Biochemist: The site on this target, a DUF72 domain-containing protein from Pseudoalteromonas, mixes strand backbone that needs hydrogen bonds with hydrophobic side chains that need cover. How does an 85-residue minibinder supply both?

The target is MLYIGCPQWSSSAWKGNLFSRQCKNADMLSEYAQHFNSVEGNTSFYADPSPDTVLRWAASVPDEFKFTFKFHRRFSHELQLTNVQHELTNWLNLFAPLFEKTGQIMLQLPKAFAPQHLAKLAAFIDLLPKELNYGVEVRHPDFFKKGEAEIALNQLLMAHNINRIAMDTRALFAVKPTTEALIDAQLKKPHLPVHAIATGSQPMARFVIADLENDYKTFYQPW

The starting binder is MIRDIKLDPPIYIYIEPLDPGRDPTDGRVEGVIFQLEDDVVRFVPRDDPAYAEEAEEAEALRRLLRGVDLSPVDVLEALVESRRR

Folding the sequences together gives this model.
């Protein structure tokens, strides 16, 4: 099965295209699920939903549909994976009604998460329920040099059947940034090699596709 | 080059357009990807002679992202290959 989707399900700009022109905000998820069998619910990184919101999300999509959620940034960025057991238990209880429709839960690590922090990641992984599927995205350059740090990361993730998330920004960085959106994206998105390594049984990849103004064909020629 | 790609166990792909107003199915299209079977997807390049027929069949289902950029397909195949090891 290929699960494919966007990093969000809501945009008023999609009315009259992806969505019906009459689409209300409350109906966007159910209309999204008519076109895609998966979504990355990126809002979970910034805010916990209410329990009623979680139940509404579960009811809005078919049984075959899969969400991917991010762990809230307090785990990875604020607490740096330390002393997180209480917060993690609460977060897992909040999302539990969605677990049957969850493809994986992703941990997005900051650039500052370096090879010397791998023991913190290992300890965090030991807290995770085994019945769920997880992915980890790293951003520190030392994990992309094919050295001892990258091997250690990949071995840790393989030992636990946890996916190393591939992030492909080649499209974004192949263009000259001529708009504020492109400039902002090139400043915020990682510019790292693409290492597509299946450390888990159900891999995940994320892509940023630039809206090309000038050189679309150069971007896509290798295939 | 039409490619049939076996996806068992499943693989997850998420595509972010930089323009949030862009319809994610209305892109610069190098081909179509659609579900052929539960565990097999087909990629049909835009310049393949079968593209028009295959795209018409895929559109009727609206289950997969039309206009998938070739970059996702090379990474998808790399993940399938890596998983076999």
């Amino acid at each position: 099965m290929l699960y494919i989707g966007c990093p969000q399900w809501s945009s008023s700009a999609w009315k009259g295209n992806l969505f019906s022109r009459q689409c209300k905000n409350a109906d966007m998820l159910s209309e999204y699920a008519q076109h895609f069998n998966s979504v990355e619910g990126n809002t979970s990184f910034y805010a916990d939903p209410s329990p009623d919101t979680v139940l509404r999300w579960a009811a809005s999509v078919p049984d075959e549909f899969k969400f991917t959620f991010k762990f809230h940034r307090r785990f990875s960025h604020e607490l740096q994976l330390t002393n997180v057991q209480h917060e993690l238990t609460n977060w897992l209880n909040l999302f539990a009604p969605l677990f049957e429709k969850t493809g994986q839960i992703m941990l997005q690590l900051p650039k500052a998460f370096a090879p010397q922090h791998l023991a913190k990641l290992a300890a965090f992984i030991d807290l995770l329920p085994k019945e769920l599927n997880y992915g980890v995205e790293v951003r520190h350059p030392d994990f992309f040099k094919k050295g001892e740090a990258e091997i250690a990361l990949n071995q840790l993730l393989m030992a636990h059947n946890i996916n190393r998330i591939a992030m492909d920004t080649r499209a974004l960085f192949a263009v000259k940034p001529t708009t504020e959106a492109l400039i902002d994206a090139q400043l915020k998105k990682p510019h790292l090699p693409v290492h597509a390594i299946a450390t888990g049984s159900q891999p995940m990849a994320r892509f940023v596709i630039a809206d090309l103004e000038n050189d679309y064909k150069t971007f896509y020629q290798p295939w | 080059m039409i490619r049939d790609i076996k996806l068992d166990p499943p693989i997850y792909i998420y595509i972010e357009p930089l323009d949030p107003g862009r319809d994610p199915t209305d892109g610069r299209v190098e081909g179509v990807i659609f579900q052929l079977e539960d565990d097999v997807v087909r990629f049909v390049p835009r310049d393949d002679p079968a593209y028009a027929e295959e795209a018409e069949e895929a559109e009727a289902l609206r289950r997969l992202l039309r206009g998938v950029d070739l970059s996702p397909v090379d990474v998808l195949e790399a993940l399938v290959e890596s998983r076999r090891r």

Structural biologist: It threads a strand, I11 to E16, between two target strands and lays a helix alongside. All structures and outcomes here come from computation, with no experimental measurement behind them.

Biochemist: Take L to I at position 7. This binder loop residue packs against target M1 and L2 and shares a backbone hydrogen bond with M1.

Structural biologist: The variant ranks far lower than the baseline, our best design so far, and has no reliable docked model. Branching nearer the backbone may disturb that pairing.

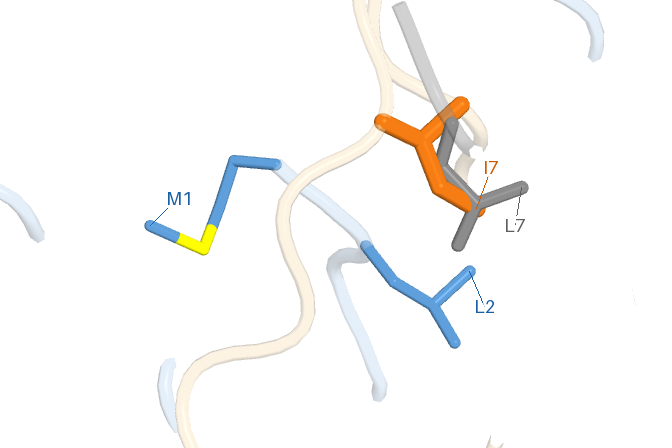
L to I at position 7 near target M1 and L2, with the old side chain gray, the new one orange and target residues blue. Here and below, any dashes link polar atoms that lie close in one sampled model; the discussion ignores those that don't recur across predictions.

Biochemist: What about L to D at position 70, where the binder helix rests on target W223?

Structural biologist: It ranks far lower, and its placement is uncertain. A carboxylate is probably a poor substitute for leucine against an aromatic ring.

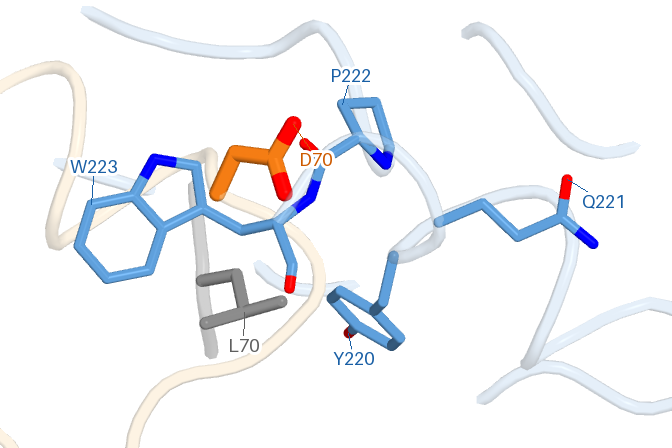
L to D at position 70, overlaid on the earlier pose, near target Y220 and W223.

Biochemist: In the same helix, V to W at position 75? The valine touches target F207.

Structural biologist: Much lower in rank, with no trustworthy pose. The indole may be too bulky for the space.

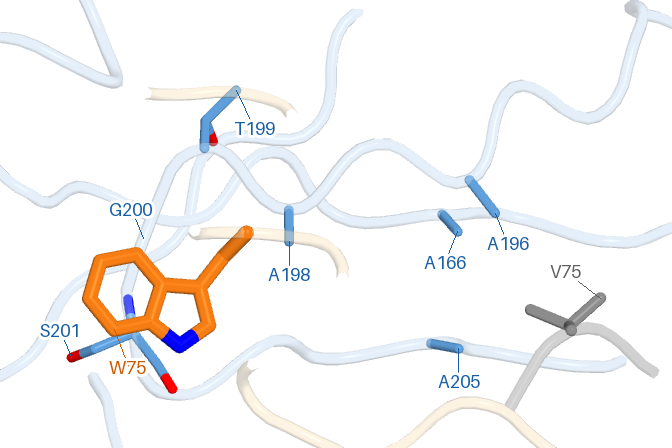
V to W at position 75, overlaid on the earlier pose, near target A196, A198 and A205.

Biochemist: And P to M at position 72, another helix residue against target F207?

Structural biologist: This ranks higher and becomes the baseline. Methionine keeps F207 and reaches target I209, plausibly because its flexible chain covers more hydrophobic surface. Binder R66 also meets target I4, while binder S71 gives up hydrogen bonds to target D168 and R170.

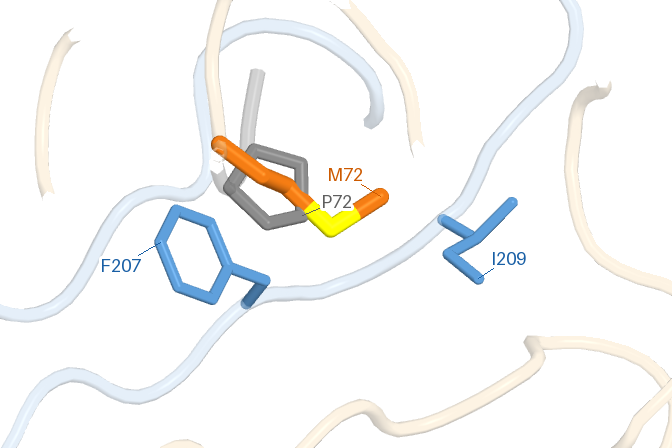
P to M at position 72, with target F207 and I209.

Biochemist: Just before the binder strand, P10 touches target M1, Y3 and Q202. What does P to Y at position 10 do?

Structural biologist: The design ranks far lower. Tyrosine keeps those partners, but binder S82 and R83 lose their packing on target A198 and S201. Proline's rigidity may help hold the strand and helix in place.

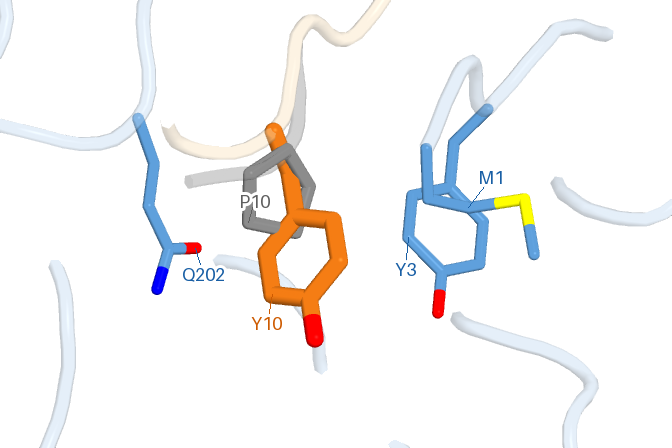
P to Y at position 10, with target M1, Y3 and Q202.

Biochemist: Consider D to N at position 69, a loop residue with no consistent target contact in the baseline.

Structural biologist: It ranks higher, so we carry it forward. Asparagine only grazes target I209, and a salt bridge appears between binder R28 and target D211. Removing a negative charge may help, but the contacts explain little.

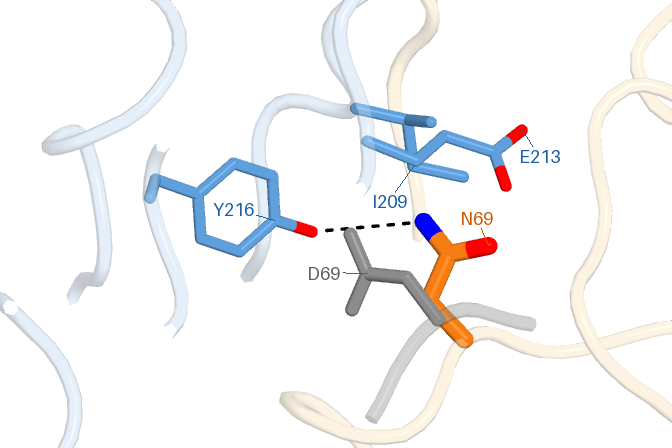
D to N at position 69, near target I209, E213 and Y216.

Biochemist: Now I to D at position 13 with S to V at position 71. I13, in the strand, packs against target L2, I4 and F207 and pairs with Y3 and G5; S71 just brushes F207.

Structural biologist: Together they rank far lower and yield no dependable pose. I suspect the charge among hydrophobic neighbors, though this variant cannot separate the edits.

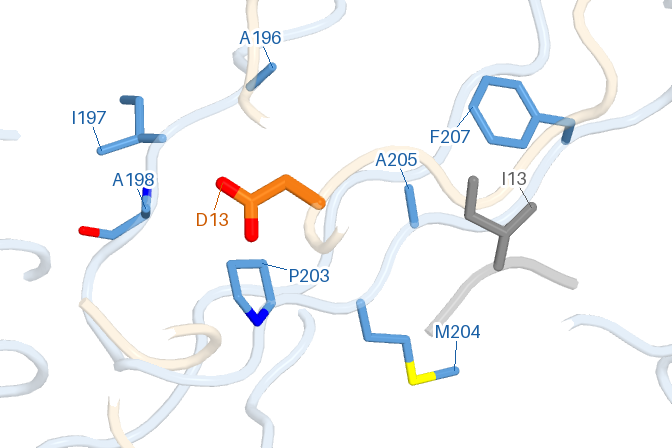
I to D at position 13, overlaid on the earlier pose, near target P203, A205 and F207.

Biochemist: How about E to D at position 30, on another binder strand, with no lasting target contact?

Structural biologist: The rank is about level, and the baseline stays. Aspartate scarcely reaches target K217, so shortening this peripheral acid probably changes little.

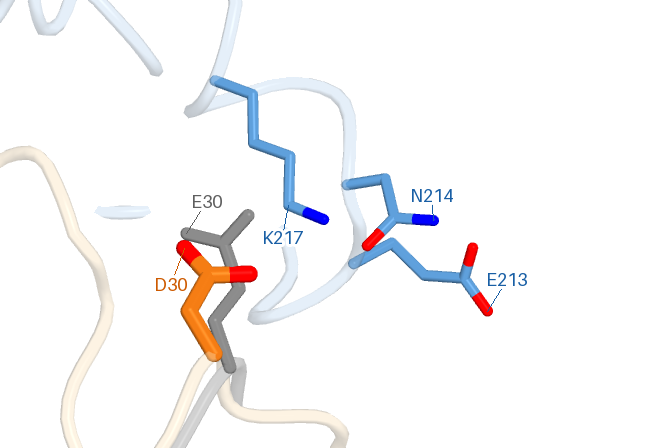
E to D at position 30, near target E213, N214 and K217.

Biochemist: R to F at position 66? This strand arginine lies on target I4 and F36 and hydrogen-bonds to the H35 backbone.

Structural biologist: It ranks much the same and is not kept. Phenylalanine retains the packing without the hydrogen bond, suggesting that arginine's nonpolar stem does much of the work.

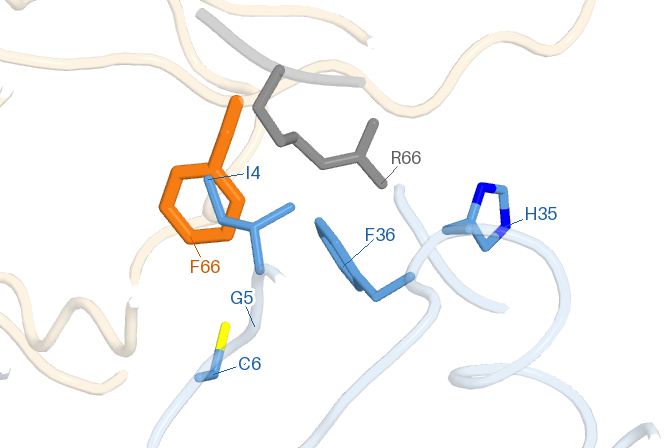
R to F at position 66, with target I4, H35 and F36.

Biochemist: Try Y to N at position 14, in the threaded strand. The tyrosine contacts target G5, S38, V39, E40, T68 and M204, hydrogen-bonding to S38 and T68.

Structural biologist: There is no clear change in rank, so tyrosine stays. Asparagine preserves backbone pairing with target A205 and F207 and hydrogen-bonds to E40 and the C6 backbone. Those bonds may offset the lost ring in this setting.

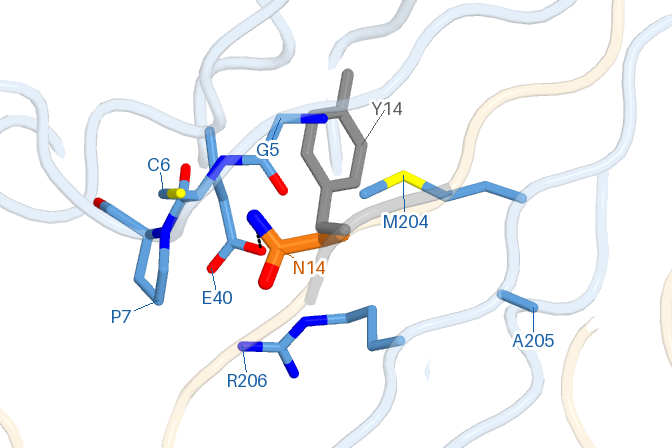
Y to N at position 14, with target C6, P7, E40 and R206.

Biochemist: Back to the valine against target F207: V to I at position 75?

Structural biologist: It ranks alongside the baseline, which stands. Isoleucine keeps F207 and adds target A196. There seems to be room for an extra carbon, though not for tryptophan.

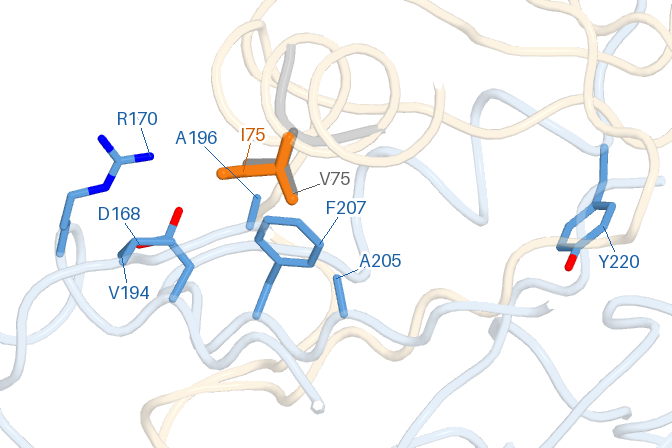
V to I at position 75, with target A196 and F207.

Biochemist: One helical turn along, what of L to I at position 79? The leucine sits on target A196 and P203.

Structural biologist: That ranks lower. Isoleucine touches the same residues, but binder S82 and R83 lose packing on target A198 and S201. The different branching may shift the helix end.

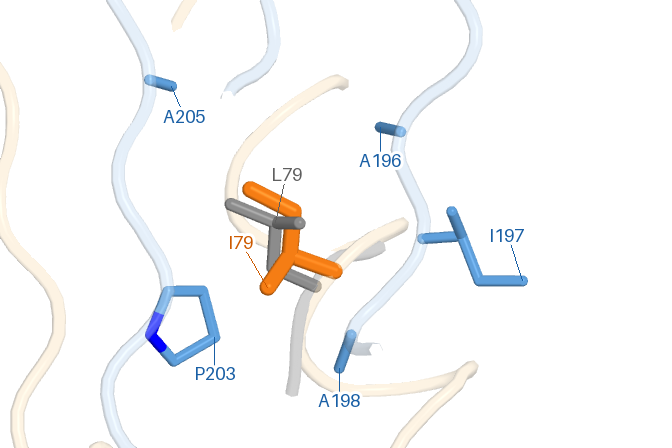
L to I at position 79, with target A196 and P203.

Biochemist: Suppose we make I to K at position 13, amid target L2, I4 and F207.

Structural biologist: The variant ranks far lower. Lysine keeps F207 and the backbone bond to target Y3, but loses L2, I4 and the pairing with G5. Binder L7 also loses its backbone bond to target M1. Both charges tried here fare badly, consistent with a hydrophobic requirement.

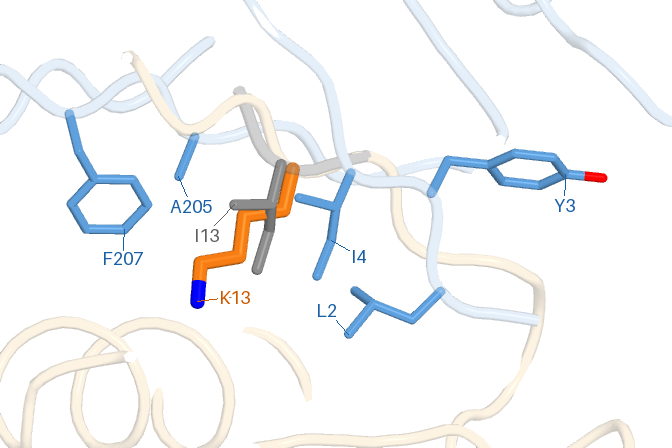
I to K at position 13, with target L2, I4 and F207.

Biochemist: And R to V at position 28, the loop arginine that forms a salt bridge with target D211?

Structural biologist: The rank hardly moves, and arginine stays. Valine packs against target A210 and D211 instead. The bridge looks dispensable, so it is a doubtful explanation for the gain at position 69.

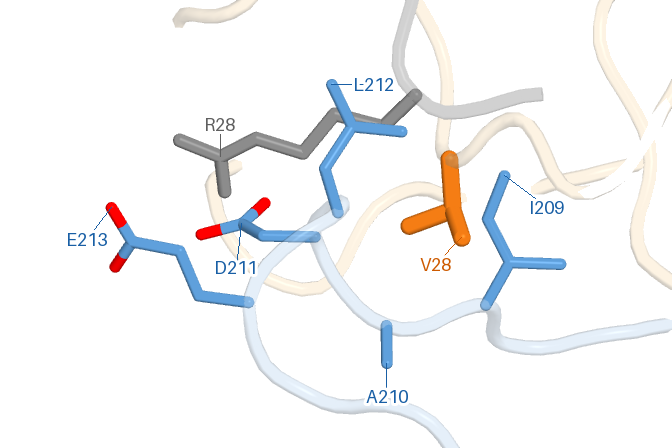
R to V at position 28, with target A210 and D211.

Biochemist: Take L to V at position 18 with E to D at position 30. L18, just past the strand, touches target L172, L182, V208, I209 and A210; E30 has no stable partner.

Structural biologist: The pair ranks higher, and both edits enter the baseline. Valine keeps the backbone bond to I209 and settles against target A181, L182 and A185, while D30 makes no steady contact. Since the position 30 edit alone is neutral, valine is the likelier cause, perhaps by fitting the target helix better.

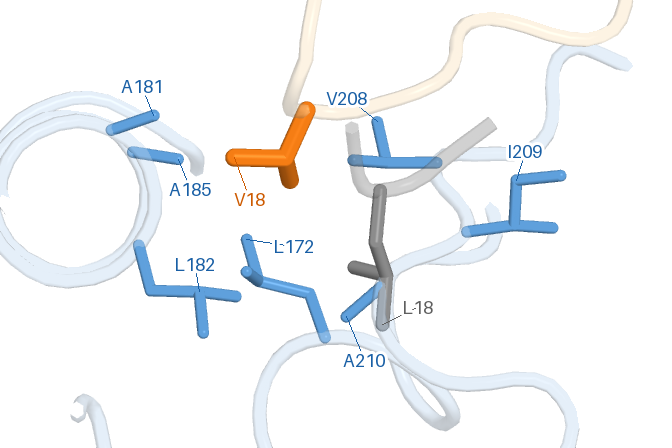
L to V at position 18, with target A181, L182, A185 and I209.

Biochemist: Now Y to N at position 14 with R to K at position 28? Y14 still hydrogen-bonds to target S38 and T68, while R28 only skims target L212 and D215.

Structural biologist: This combination ranks far lower. N14 hydrogen-bonds to target E40 but lacks its earlier bond to C6, and K28 grazes target D211 and N214. Asparagine may compensate less well on this baseline, but neither edit is isolated here.

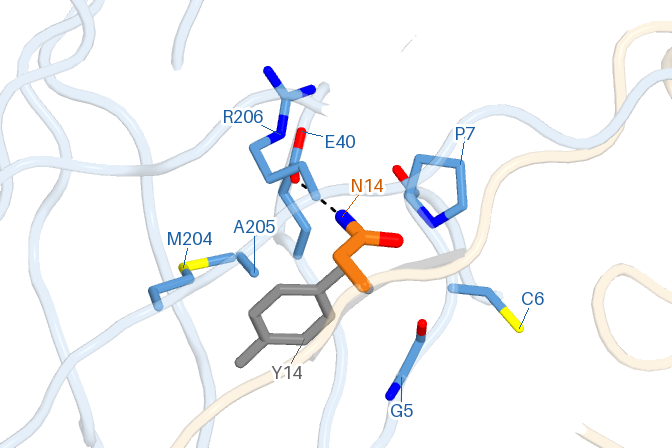
Y to N at position 14, with target C6, E40 and R206.

Biochemist: At the helix end, R to L at position 83? The arginine lies against target S201 and hydrogen-bonds to its backbone.

Structural biologist: Leucine ranks far lower. It packs on target A198, S201 and P203, but its side chain cannot donate a hydrogen bond. That polar anchor probably matters more than added nonpolar contact.

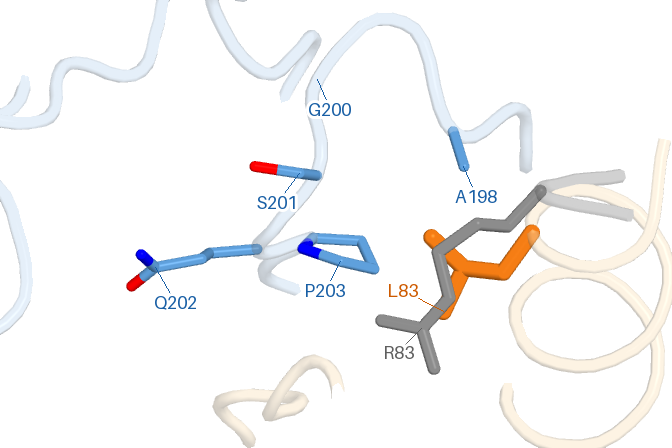
R to L at position 83, with target A198, S201 and P203.

Biochemist: What about Y to N at position 14 with Q to N at position 35? Y14 has its contacts around target S38 and T68, and Q35, on another binder strand, touches target M1.

Structural biologist: They rank lower. N14 again bonds to target E40, while N35 touches target M1 and L2 and bonds to the L2 backbone. Losing the ring may outweigh these contacts, although either edit could be responsible.

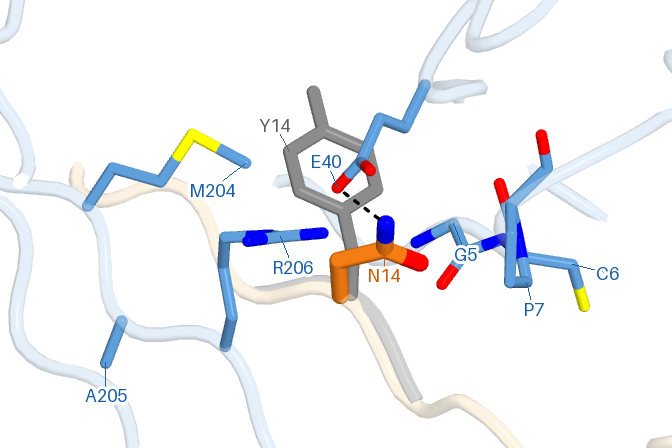
Y to N at position 14, with target C6, E40 and M204.

Biochemist: Which design comes out best overall?

Structural biologist: The one with P to M at position 72, D to N at position 69, L to V at position 18 and E to D at position 30. It ranks far higher than the start, with a confidently predicted interface.

Its sequence is MIRDIKLDPPIYIYIEPVDPGRDPTDGRVDGVIFQLEDDVVRFVPRDDPAYAEEAEEAEALRRLLRGVNLSMVDVLEALVESRRR

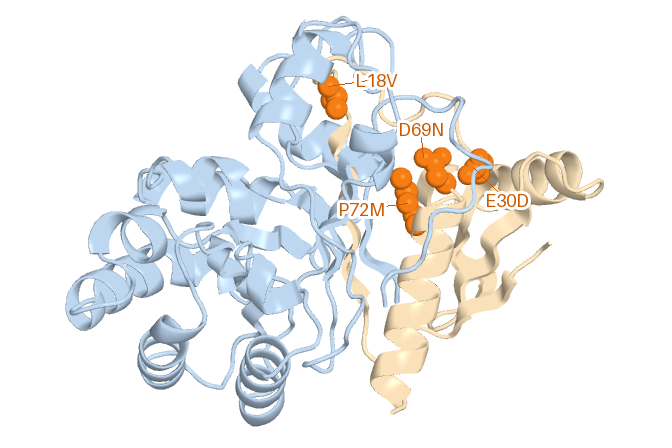
The final complex, with the target pale blue, the binder pale orange and side chains that differ from the start as orange spheres.

Biochemist: So what does this target want from a binder?

Structural biologist: The predictions favor a strand at binder positions 11 to 16, paired with the target backbone on both sides and preceded by L7 and P10. Position 13 favors a hydrophobic side chain against target L2, I4 and F207. Tyrosine is the safer choice at 14, and a compact valine suits 18.

In the helix, they favor methionine at 72 and valine or isoleucine at 75 against target F207, leucine at 79, and arginine at 83 to bond with target S201. Just before it, asparagine is preferred to aspartate at 69. Positions 28, 30 and 66 tolerate some change.

The edits to avoid, by these predictions, are charge at 13, aspartate at 70, large aromatics at 10 or 75, isoleucine at 7 or 79, and trading the hydrogen bond at 83 for nonpolar packing.